# An antibody Fv against a Brevundimonas nucleotidyltransferase family protein

Target sequence: MAATLTRPLLRDQALTRLRDLESRLRQMGIVSLFLFGSTARDEAGPDSDVDLFGDLDPERHFGFAYFGLSGEIGDLIGQKVDFMSRESLHPMLKDRIIASGVRVF

Starting antibody: VH: DVQLQESGPSLVKPSQTLSLTCSVTGDSISIKLISWIRKFPGNRLEYMGYVHNDGAKYYNPSLKSRISITRDTSKNQYYLDLNSVTTEDTATYYCANENFRYWGQGTLVTVSA VL: DIVLTQSPATLSVTPGNSVSLSCRASQSIGIFLHWYQQKSHESPRLLIKYADISVSGIPSRFSGSGSGTDFTLSINSVETEDFGMYFCQQIGDDTVTFGGGTKLEIK

In silico complex, binder last:
Amino acid sequence: MAATLTRPLLRDQALTRLRDLESRLRQMGIVSLFLFGSTARDEAGPDSDVDLFGDLDPERHFGFAYFGLSGEIGDLIGQKVDFMSRESLHPMLKDRIIASGVRVF
Amino acid sequence: DVQLQESGPSLVKPSQTLSLTCSVTGDSISIKLISWIRKFPGNRLEYMGYVHNDGAKYYNPSLKSRISITRDTSKNQYYLDLNSVTTEDTATYYCANENFRYWGQGTLVTVSA
Amino acid sequence: DIVLTQSPATLSVTPGNSVSLSCRASQSIGIFLHWYQQKSHESPRLLIKYADISVSGIPSRFSGSGSGTDFTLSINSVETEDFGMYFCQQIGDDTVTFGGGTKLEIK
């Protein structure tokens, strides 16, 4: 069991892995992607998710597929991921999250 | 790792309610949504619906008002209720997570008078 | 509803030979198609996700291709453990549907 990815990613490591996936993620309908949260500040602990937000292709109806995006990105980068669309960001936190986001693509 | 397991009766009489439980063990906090799927005799798969941990639900229109999918997060359990069953509901029932990476082993339910 | 049509219904093959299994969608689903193997008395096993992404731990002889409405699962050099049912699944709209399956059997 590798239940612990006990070594959290540094910001630049996360950005590198995510940028290497830009083509695939765009094919899945993610048209912009930003890193935020503790990973973006190089403050991630062992239990931290990699926090992402982005925009989805407006011509694509995501339906059920939306619920799987966190898991899919996580499988591709080898870390737990929490992906949210820009519209789903919590209203009280949205402006702060957007202002702190580091653009992936 | 995460493990899913279906449990419930293997025999149900027509007109009764079929009730099944999906129990999640292991790293259960990583599960965001549970789907129910069934396989009929003859190998046809049917997606029945889901419940998301945030409360969102979807039910296959072919099951209409007969189906209810619920959860108890304190127990890491998810439930399927299918009302007014007939012999056409005889199938193997599975639960699976949001990206279908984890499936239970399945439980055969026979509906017979 | 989006209908997935799998062909052939049954495919007989001698181990060592290569095969292709077809899944056709009644309308475009982009790349939002998954492939499963299901052996007798087992749960479905996810092989390929999003048309062409191999799942970790799946043998490299399995590959997927296609987009839109026409999708293919290819198995290079079929092995005896590969016999069983193969299903496609779409997740490209508010619904989730499965194809009718292809049975891969020994010739």

The target was a nucleotidyltransferase family protein from Brevundimonas. The site comprised helical residues R24, Q27 and M28, a loop from R60 to G63, and a helical stretch from F64 to D75. Antibody residues are labelled VH or VL, and unlabelled residues belong to the target. Numbering is sequential along each chain.

All structures and effects described here were computed, and remain plausible predictions without experimental confirmation. Each mutant was built on the best design so far, the current lead, and compared with it.

## The VL loops and the VH face over F64 and F67

The first mutant changed VL Y to I at position 50, G to R at 92 and D to Y at 93. VL Y50 had packed on M28 and E72, while the other two grazed the loop around H61. Predicted binding was unchanged, and the starting design remained the lead. VL I50 lost M28 but hydrogen-bonded to R24 through its backbone. VL R92 bonded to the H61 backbone while bringing positive charge close to R60, so gains and costs may have cancelled.

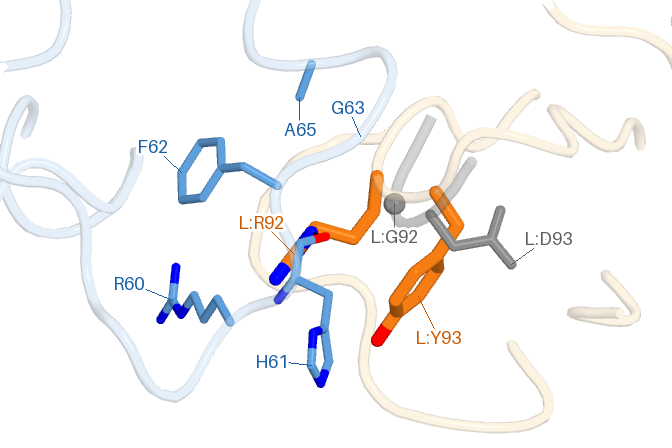
VL G to R at 92 and D to Y at 93 near target R60 to G63, with old side chains gray, new ones orange and target residues blue. Here and below, any dashes link polar atoms that lie close in one sampled model; the description keeps to bonds found in a majority of the models.

Next came VH L to R at position 33, S to D at 35 and Y to R at 50, with VL D to N at 52. VH L33 and Y50 had packed on F64 and F67, VH S35 had brushed F64, and VL D52 had formed a salt bridge with R24. The mutant was predicted to bind far worse and could not be placed reliably on the target. Surrounding two phenylalanines with charges was probably costly, as was removing the salt bridge.

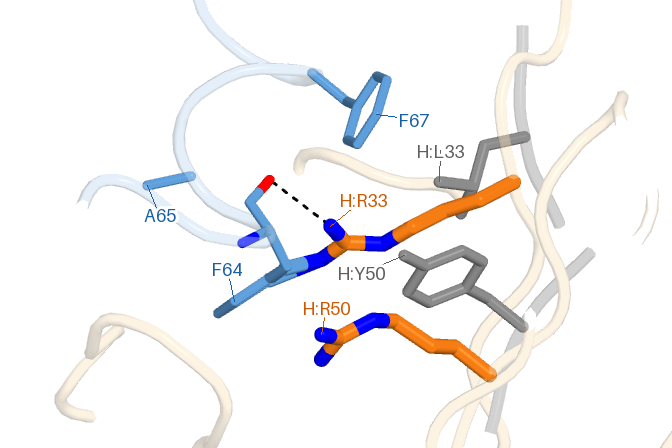
VH L to R at 33 and Y to R at 50, with target F64, A65 and F67.

Another mutant changed VL I to H at position 31, D to V at 93 and D to S at 94. VL I31 had rested on Q27 and M28, VL D93 had grazed the loop, and VL D94 had hydrogen-bonded to H61. The set was predicted to be neutral and was not kept. VL H31 retained only Q27, and VL S94 hardly reached H61, suggesting that the lost contacts were dispensable.

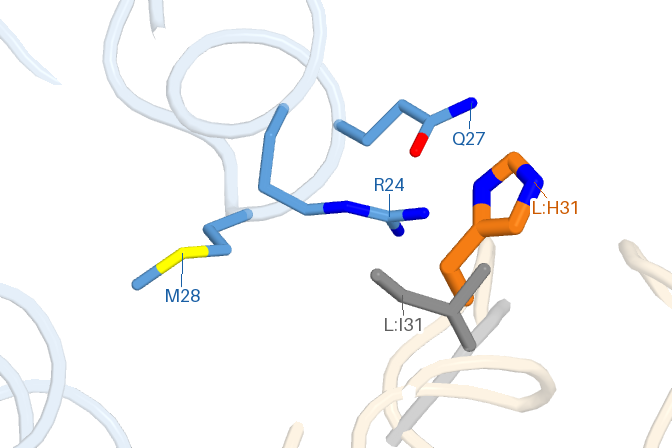
VL I to H at 31, with target R24, Q27 and M28.

VL then received K to F at position 49, Y to K at 50, D to E at 52 and D to N at 94. VL K49 had paired with E72 and D75, VL Y50 had touched M28 and E72, and the aspartates had engaged R24 and H61, respectively. Predicted binding was sharply reduced, with no dependable model of the complex. Losing the lysine's salt bridges was one plausible cause, although the mutations could not be separated.

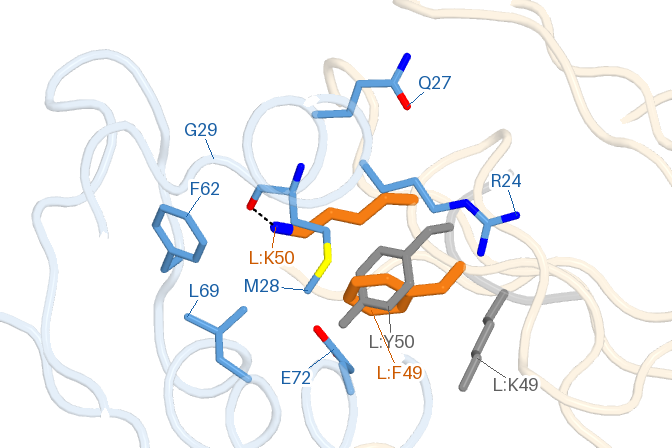
VL K to F at 49 and Y to K at 50, with target residues including R24, M28 and E72.

The following mutant combined VH S to T at position 35 with VL I to T at 53 and G to L at 92. The old residues had brushed F64, packed on R24, and grazed R60 and H61, respectively. It was predicted to bind better and became the current lead. VL T53 hydrogen-bonded to R24, and VL L92 packed on R60 and bonded to it through the backbone. VL D94 gained a bond to the F64 backbone, while VH T35 made no lasting contact. A hydroxyl suits arginine's polar tip and a leucine its hydrocarbon stem, so either VL mutation may have helped.

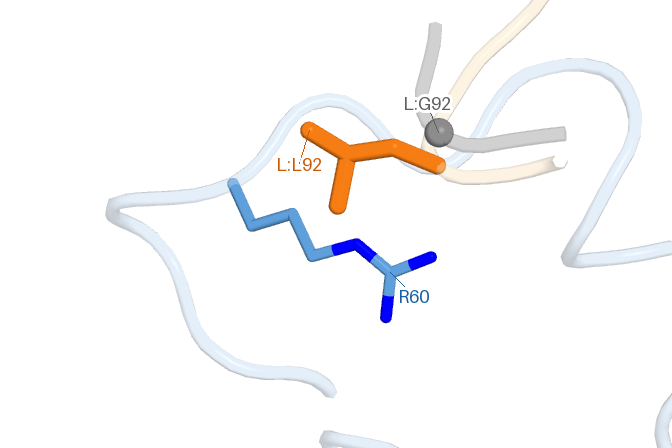
VL G to L at 92, with target R60.

On this lead, VH D to M at position 27 and L to I at 33 were joined by VL I to Y at 31 and Y to L at 50. VH D27 had no stable contact at this stage, VH L33 covered F64 and F67, VL I31 touched Q27, and VL Y50 touched E72. The combination was predicted to be strongly deleterious and gave no trustworthy binding mode. Isoleucine branches closer to the backbone than leucine and may have fitted the phenylalanines poorly, but any of the mutations could have contributed.

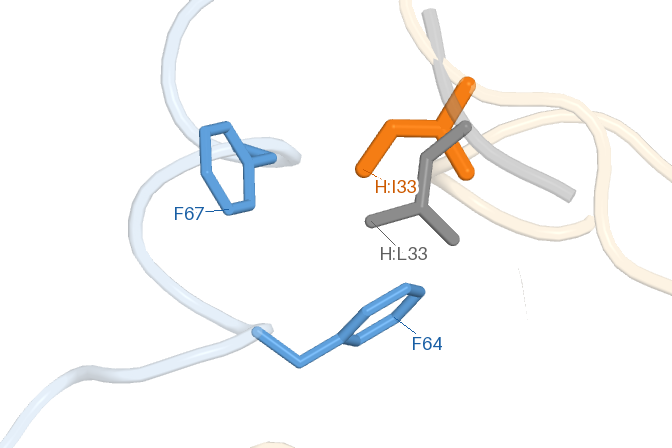
VH L to I at 33, with target F64 and F67.

VL Y to E at position 50 was tested alone, replacing the ring that lay against E72. It was predicted to weaken binding. The glutamate gained a salt bridge and a backbone hydrogen bond to R24, but sat close to the negatively charged E72. Repulsion and lost packing probably outweighed the new bonds.

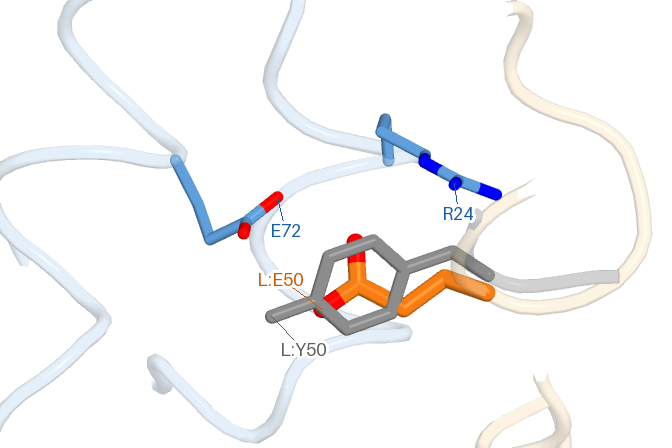
VL Y to E at 50, with target R24 and E72.

VH L to F at position 33 was then combined with VL F to L at 32 and D to R at 94. VH L33 had packed on both phenylalanines, VL F32 on M28 and R60, and VL D94 on G63 and F64. Predicted binding fell steeply, and the model found no convincing placement. Crowding at VH 33 or an added positive charge near the R60 loop might have been responsible.

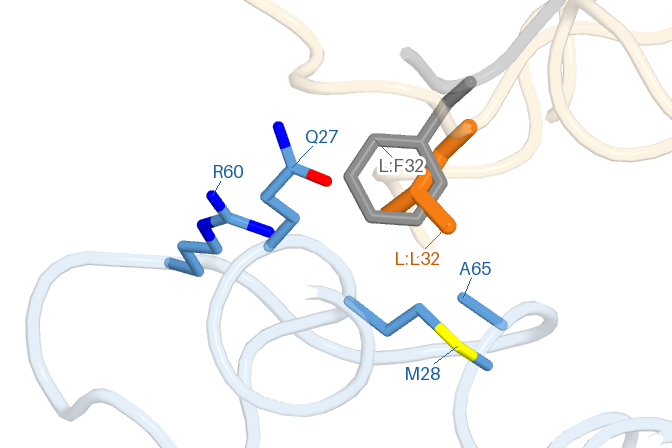
VL F to L at 32, with target Q27, M28, R60 and A65.

## CDR-H3, the VL loops and the surface from F64 to D75

VH F to Y at position 100 added a hydroxyl to a ring that packed on F64. This mutant was predicted to bind worse. The tyrosine still touched F64, so the contacts did not explain the loss. Its hydroxyl may have lacked room or a hydrogen-bonding partner.

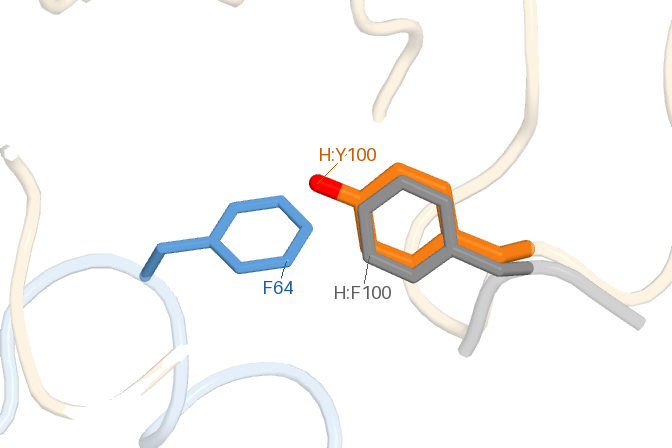
VH F to Y at 100, with target F64.

VL Y to H at position 50 put a smaller ring where tyrosine had met E72. The mutation was predicted to be neutral and was not adopted. Histidine kept the E72 packing, with some shifts elsewhere around F64 and F67. Together with the glutamate result, this suggested that the position accepted different side chains but disfavored negative charge.

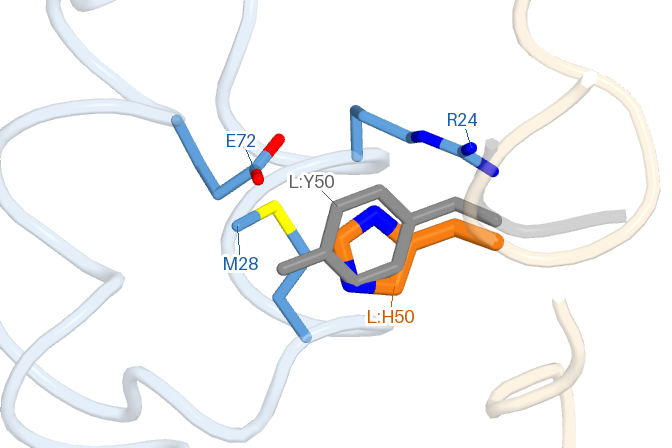
VL Y to H at 50, with target R24, M28 and E72.

VL D to S at position 93 replaced an aspartate that only skimmed H61, F62 and F64. Predicted binding was improved, making this the current lead. The serine itself made little contact, but VL F32 gained F62, and VL I91 gained F64 packing and a backbone-to-backbone hydrogen bond with A65. A small polar residue may have let CDR-L3 settle more closely. Removing the charge was perhaps not enough, since tyrosine and valine here had appeared in neutral combinations.

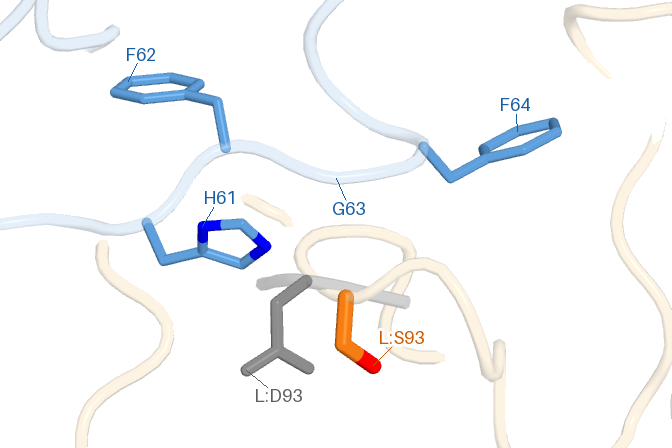
VL D to S at 93, with target H61 to F64.

The next mutant changed VH T to S at position 35, restoring the original residue, along with Y to F at 58, N to R at 99 and R to N at 101. None of the outgoing residues held a stable target contact in the current lead. The set was predicted to strengthen binding and was carried forward. VH R99 packed on G71 and formed salt bridges with E72 and D75, while VH E98 gained F67 and VL Y50 regained M28. A positive charge facing this acidic patch was a plausible explanation, though it was not tested alone.

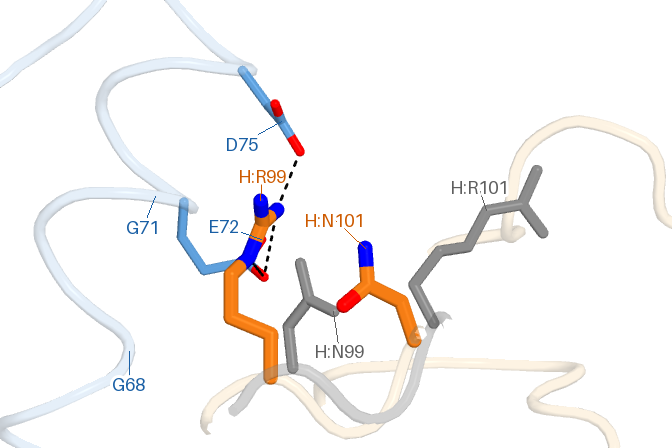
VH N to R at 99 and R to N at 101, with target G68, G71, E72 and D75.

VH S to I at position 35 and E to R at 98 were then paired with VL F to I at 32. VH S35 had brushed F64, VH E98 had packed on F67, and VL F32 had spanned M28, R60, F62 and A65. This mutant was predicted to bind much worse, and its position on the target was uncertain. A bulkier residue at VH 35 might have crowded the packing around F64.

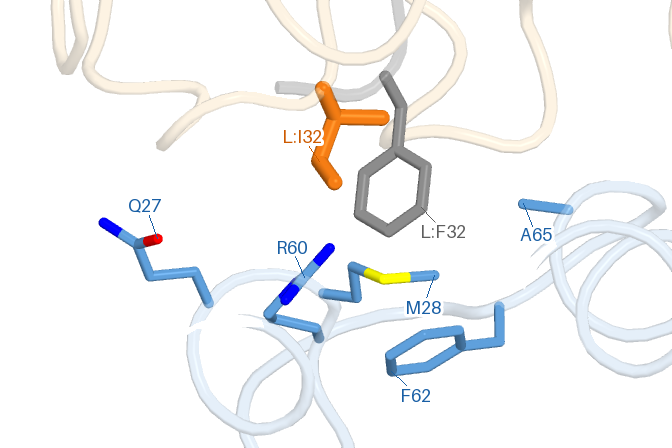
VL F to I at 32, with target Q27, M28, R60, F62 and A65.

Another mutant carried VH S to W at position 35 and Y to W at 50, plus VL F to L at 32 and D to F at 94. The VH residues had bordered F64, with VH Y50 also on F67. VL F32 had stretched from M28 to A65, and VL D94 had bonded to the F64 backbone. Predicted binding was greatly reduced. All the new rings packed on F64, but VL L32 kept only A65 and the VL 94 hydrogen bond disappeared. The added bulk may have overfilled this region.

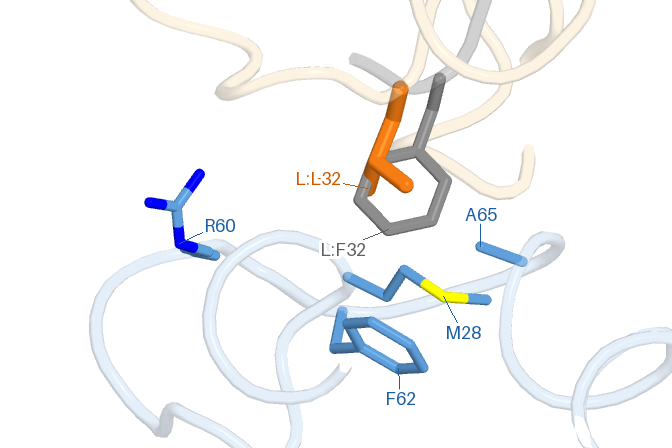
VL F to L at 32, with target M28, R60, F62 and A65.

VH E to Y at position 98 and F to D at 100 were combined with VL I to L at 31 and I to V at 91. The old residues had packed on F67, on F64, on Q27 and M28, and on A65, respectively. The result was predicted to be highly deleterious. Although VH Y98 reached F64 and G68, VH D100 made no lasting contact and VH R99 lost its salt bridge to E72. Exchanging a ring for a charge beside F64 was a likely cause, consistent with the tyrosine result at VH 100.

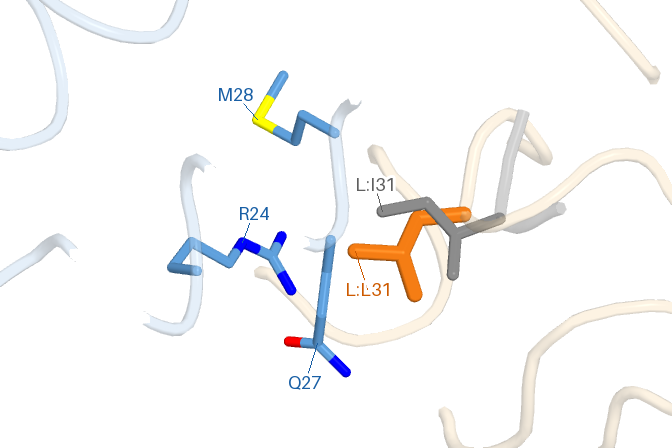
VL I to L at 31, with target R24, Q27 and M28.

VH Y to I at position 102 altered a residue with no persistent target contact. Predicted binding was essentially unchanged, and the lead stayed. The isoleucine did not engage the target either, which probably explained the indifference.

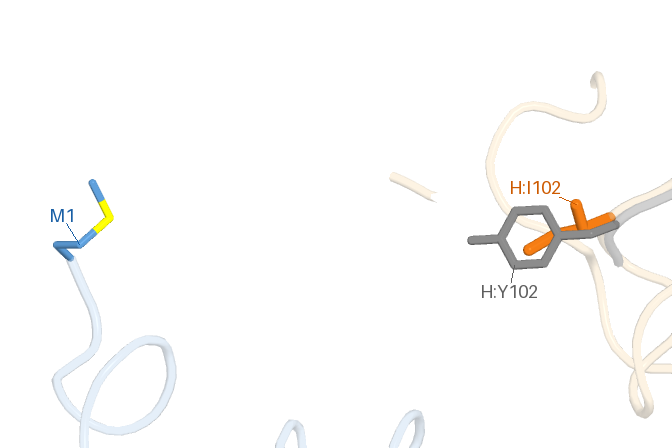
VH Y to I at 102, with target M1.

VH E to R at position 98 and R to K at 99 came with VL V to I at 96. VH E98 had touched F67, VH R99 had bridged to E72 and D75, and VL V96 had packed on F64. The mutant was predicted to bind about as well as the lead and was set aside. VH K99 lost the salt bridges, while VH R98 covered both phenylalanines and VL I96 kept F64. Either the added packing compensated, or those bridges mattered less than they had seemed to.

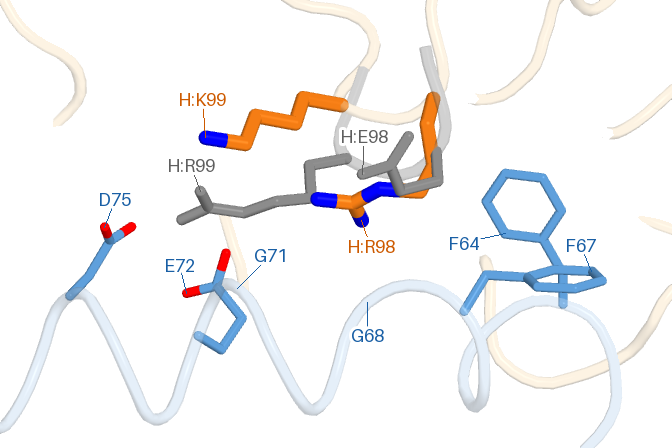
VH E to R at 98 and R to K at 99, with target residues including F64, F67, E72 and D75.

VH I to S at position 29 was combined with VL F to I at 32 and V to P at 96. VH I29 had no stable contact, VL F32 had covered M28, R60, F62 and A65, and VL V96 had touched F64. This was predicted to be beneficial and became the current lead. VL I32 kept F62 and A65, and VL P96 kept F64. VH Y47 and VL I91 also gained F64, and the VL Y50 backbone bonded to R24, although VL D94 lost its bond to F64. Proline may have stiffened CDR-L3 in a favorable shape. Because VL I32 was accepted here and VH R98 in the preceding mutant, suspicion for their earlier shared loss fell on VH I35.

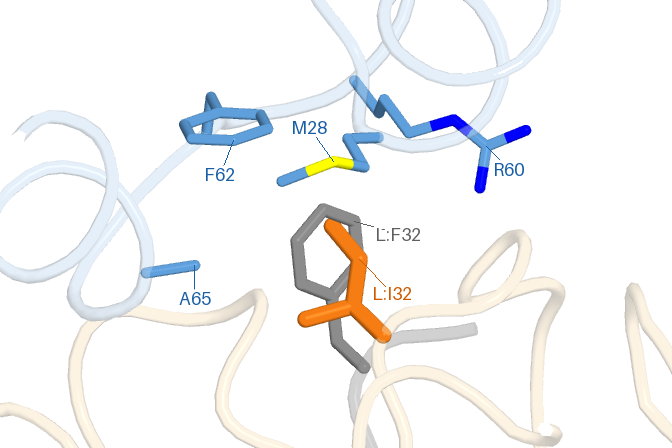
VL F to I at 32, with target M28, R60, F62 and A65.

## The complete interface

That mutant was the best design overall, predicted to bind far better than the start, with a confidently modelled interface.

Final antibody: VH: DVQLQESGPSLVKPSQTLSLTCSVTGDSSSIKLISWIRKFPGNRLEYMGYVHNDGAKFYNPSLKSRISITRDTSKNQYYLDLNSVTTEDTATYYCANERFNYWGQGTLVTVSA VL: DIVLTQSPATLSVTPGNSVSLSCRASQSIGIILHWYQQKSHESPRLLIKYADTSVSGIPSRFSGSGSGTDFTLSINSVETEDFGMYFCQQILSDTPTFGGGTKLEIK

In VH it retained I to S at position 29, Y to F at 58, N to R at 99 and R to N at 101. In VL it retained F to I at 32, I to T at 53, G to L at 92, D to S at 93 and V to P at 96.

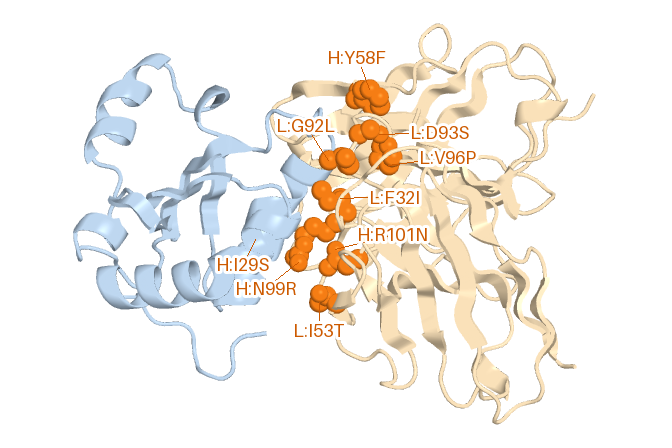
The whole final complex, with the target pale blue, the antibody pale orange and side chains that differ from the start as orange spheres.

The predictions favored a close-fitting, largely nonpolar cradle for F64 and F67, built from VH L33, Y47, Y50, H52 and F100 with VL I91 and P96. Beside it, they favored a small residue at VH 35 and serine at VL 93, with the backbone of VL 91 to 93 hydrogen-bonding to that of G63 to A65. Aliphatic VL I31, I32 and L92 covered the surface around M28, R60 and F62. Around the edge, the favored designs matched charge and polarity: VL K49 and VH R99 faced E72 and D75, while VL D52 and T53 met R24.

The clearest things to avoid, each predicted to be deleterious alone, were glutamate at VL 50 and tyrosine at VH 100. Replacing VH L33, enlarging VH 35 beyond threonine, or putting charges at VH 35, 50 or 100 also accompanied large predicted losses, though only in combination with other mutations.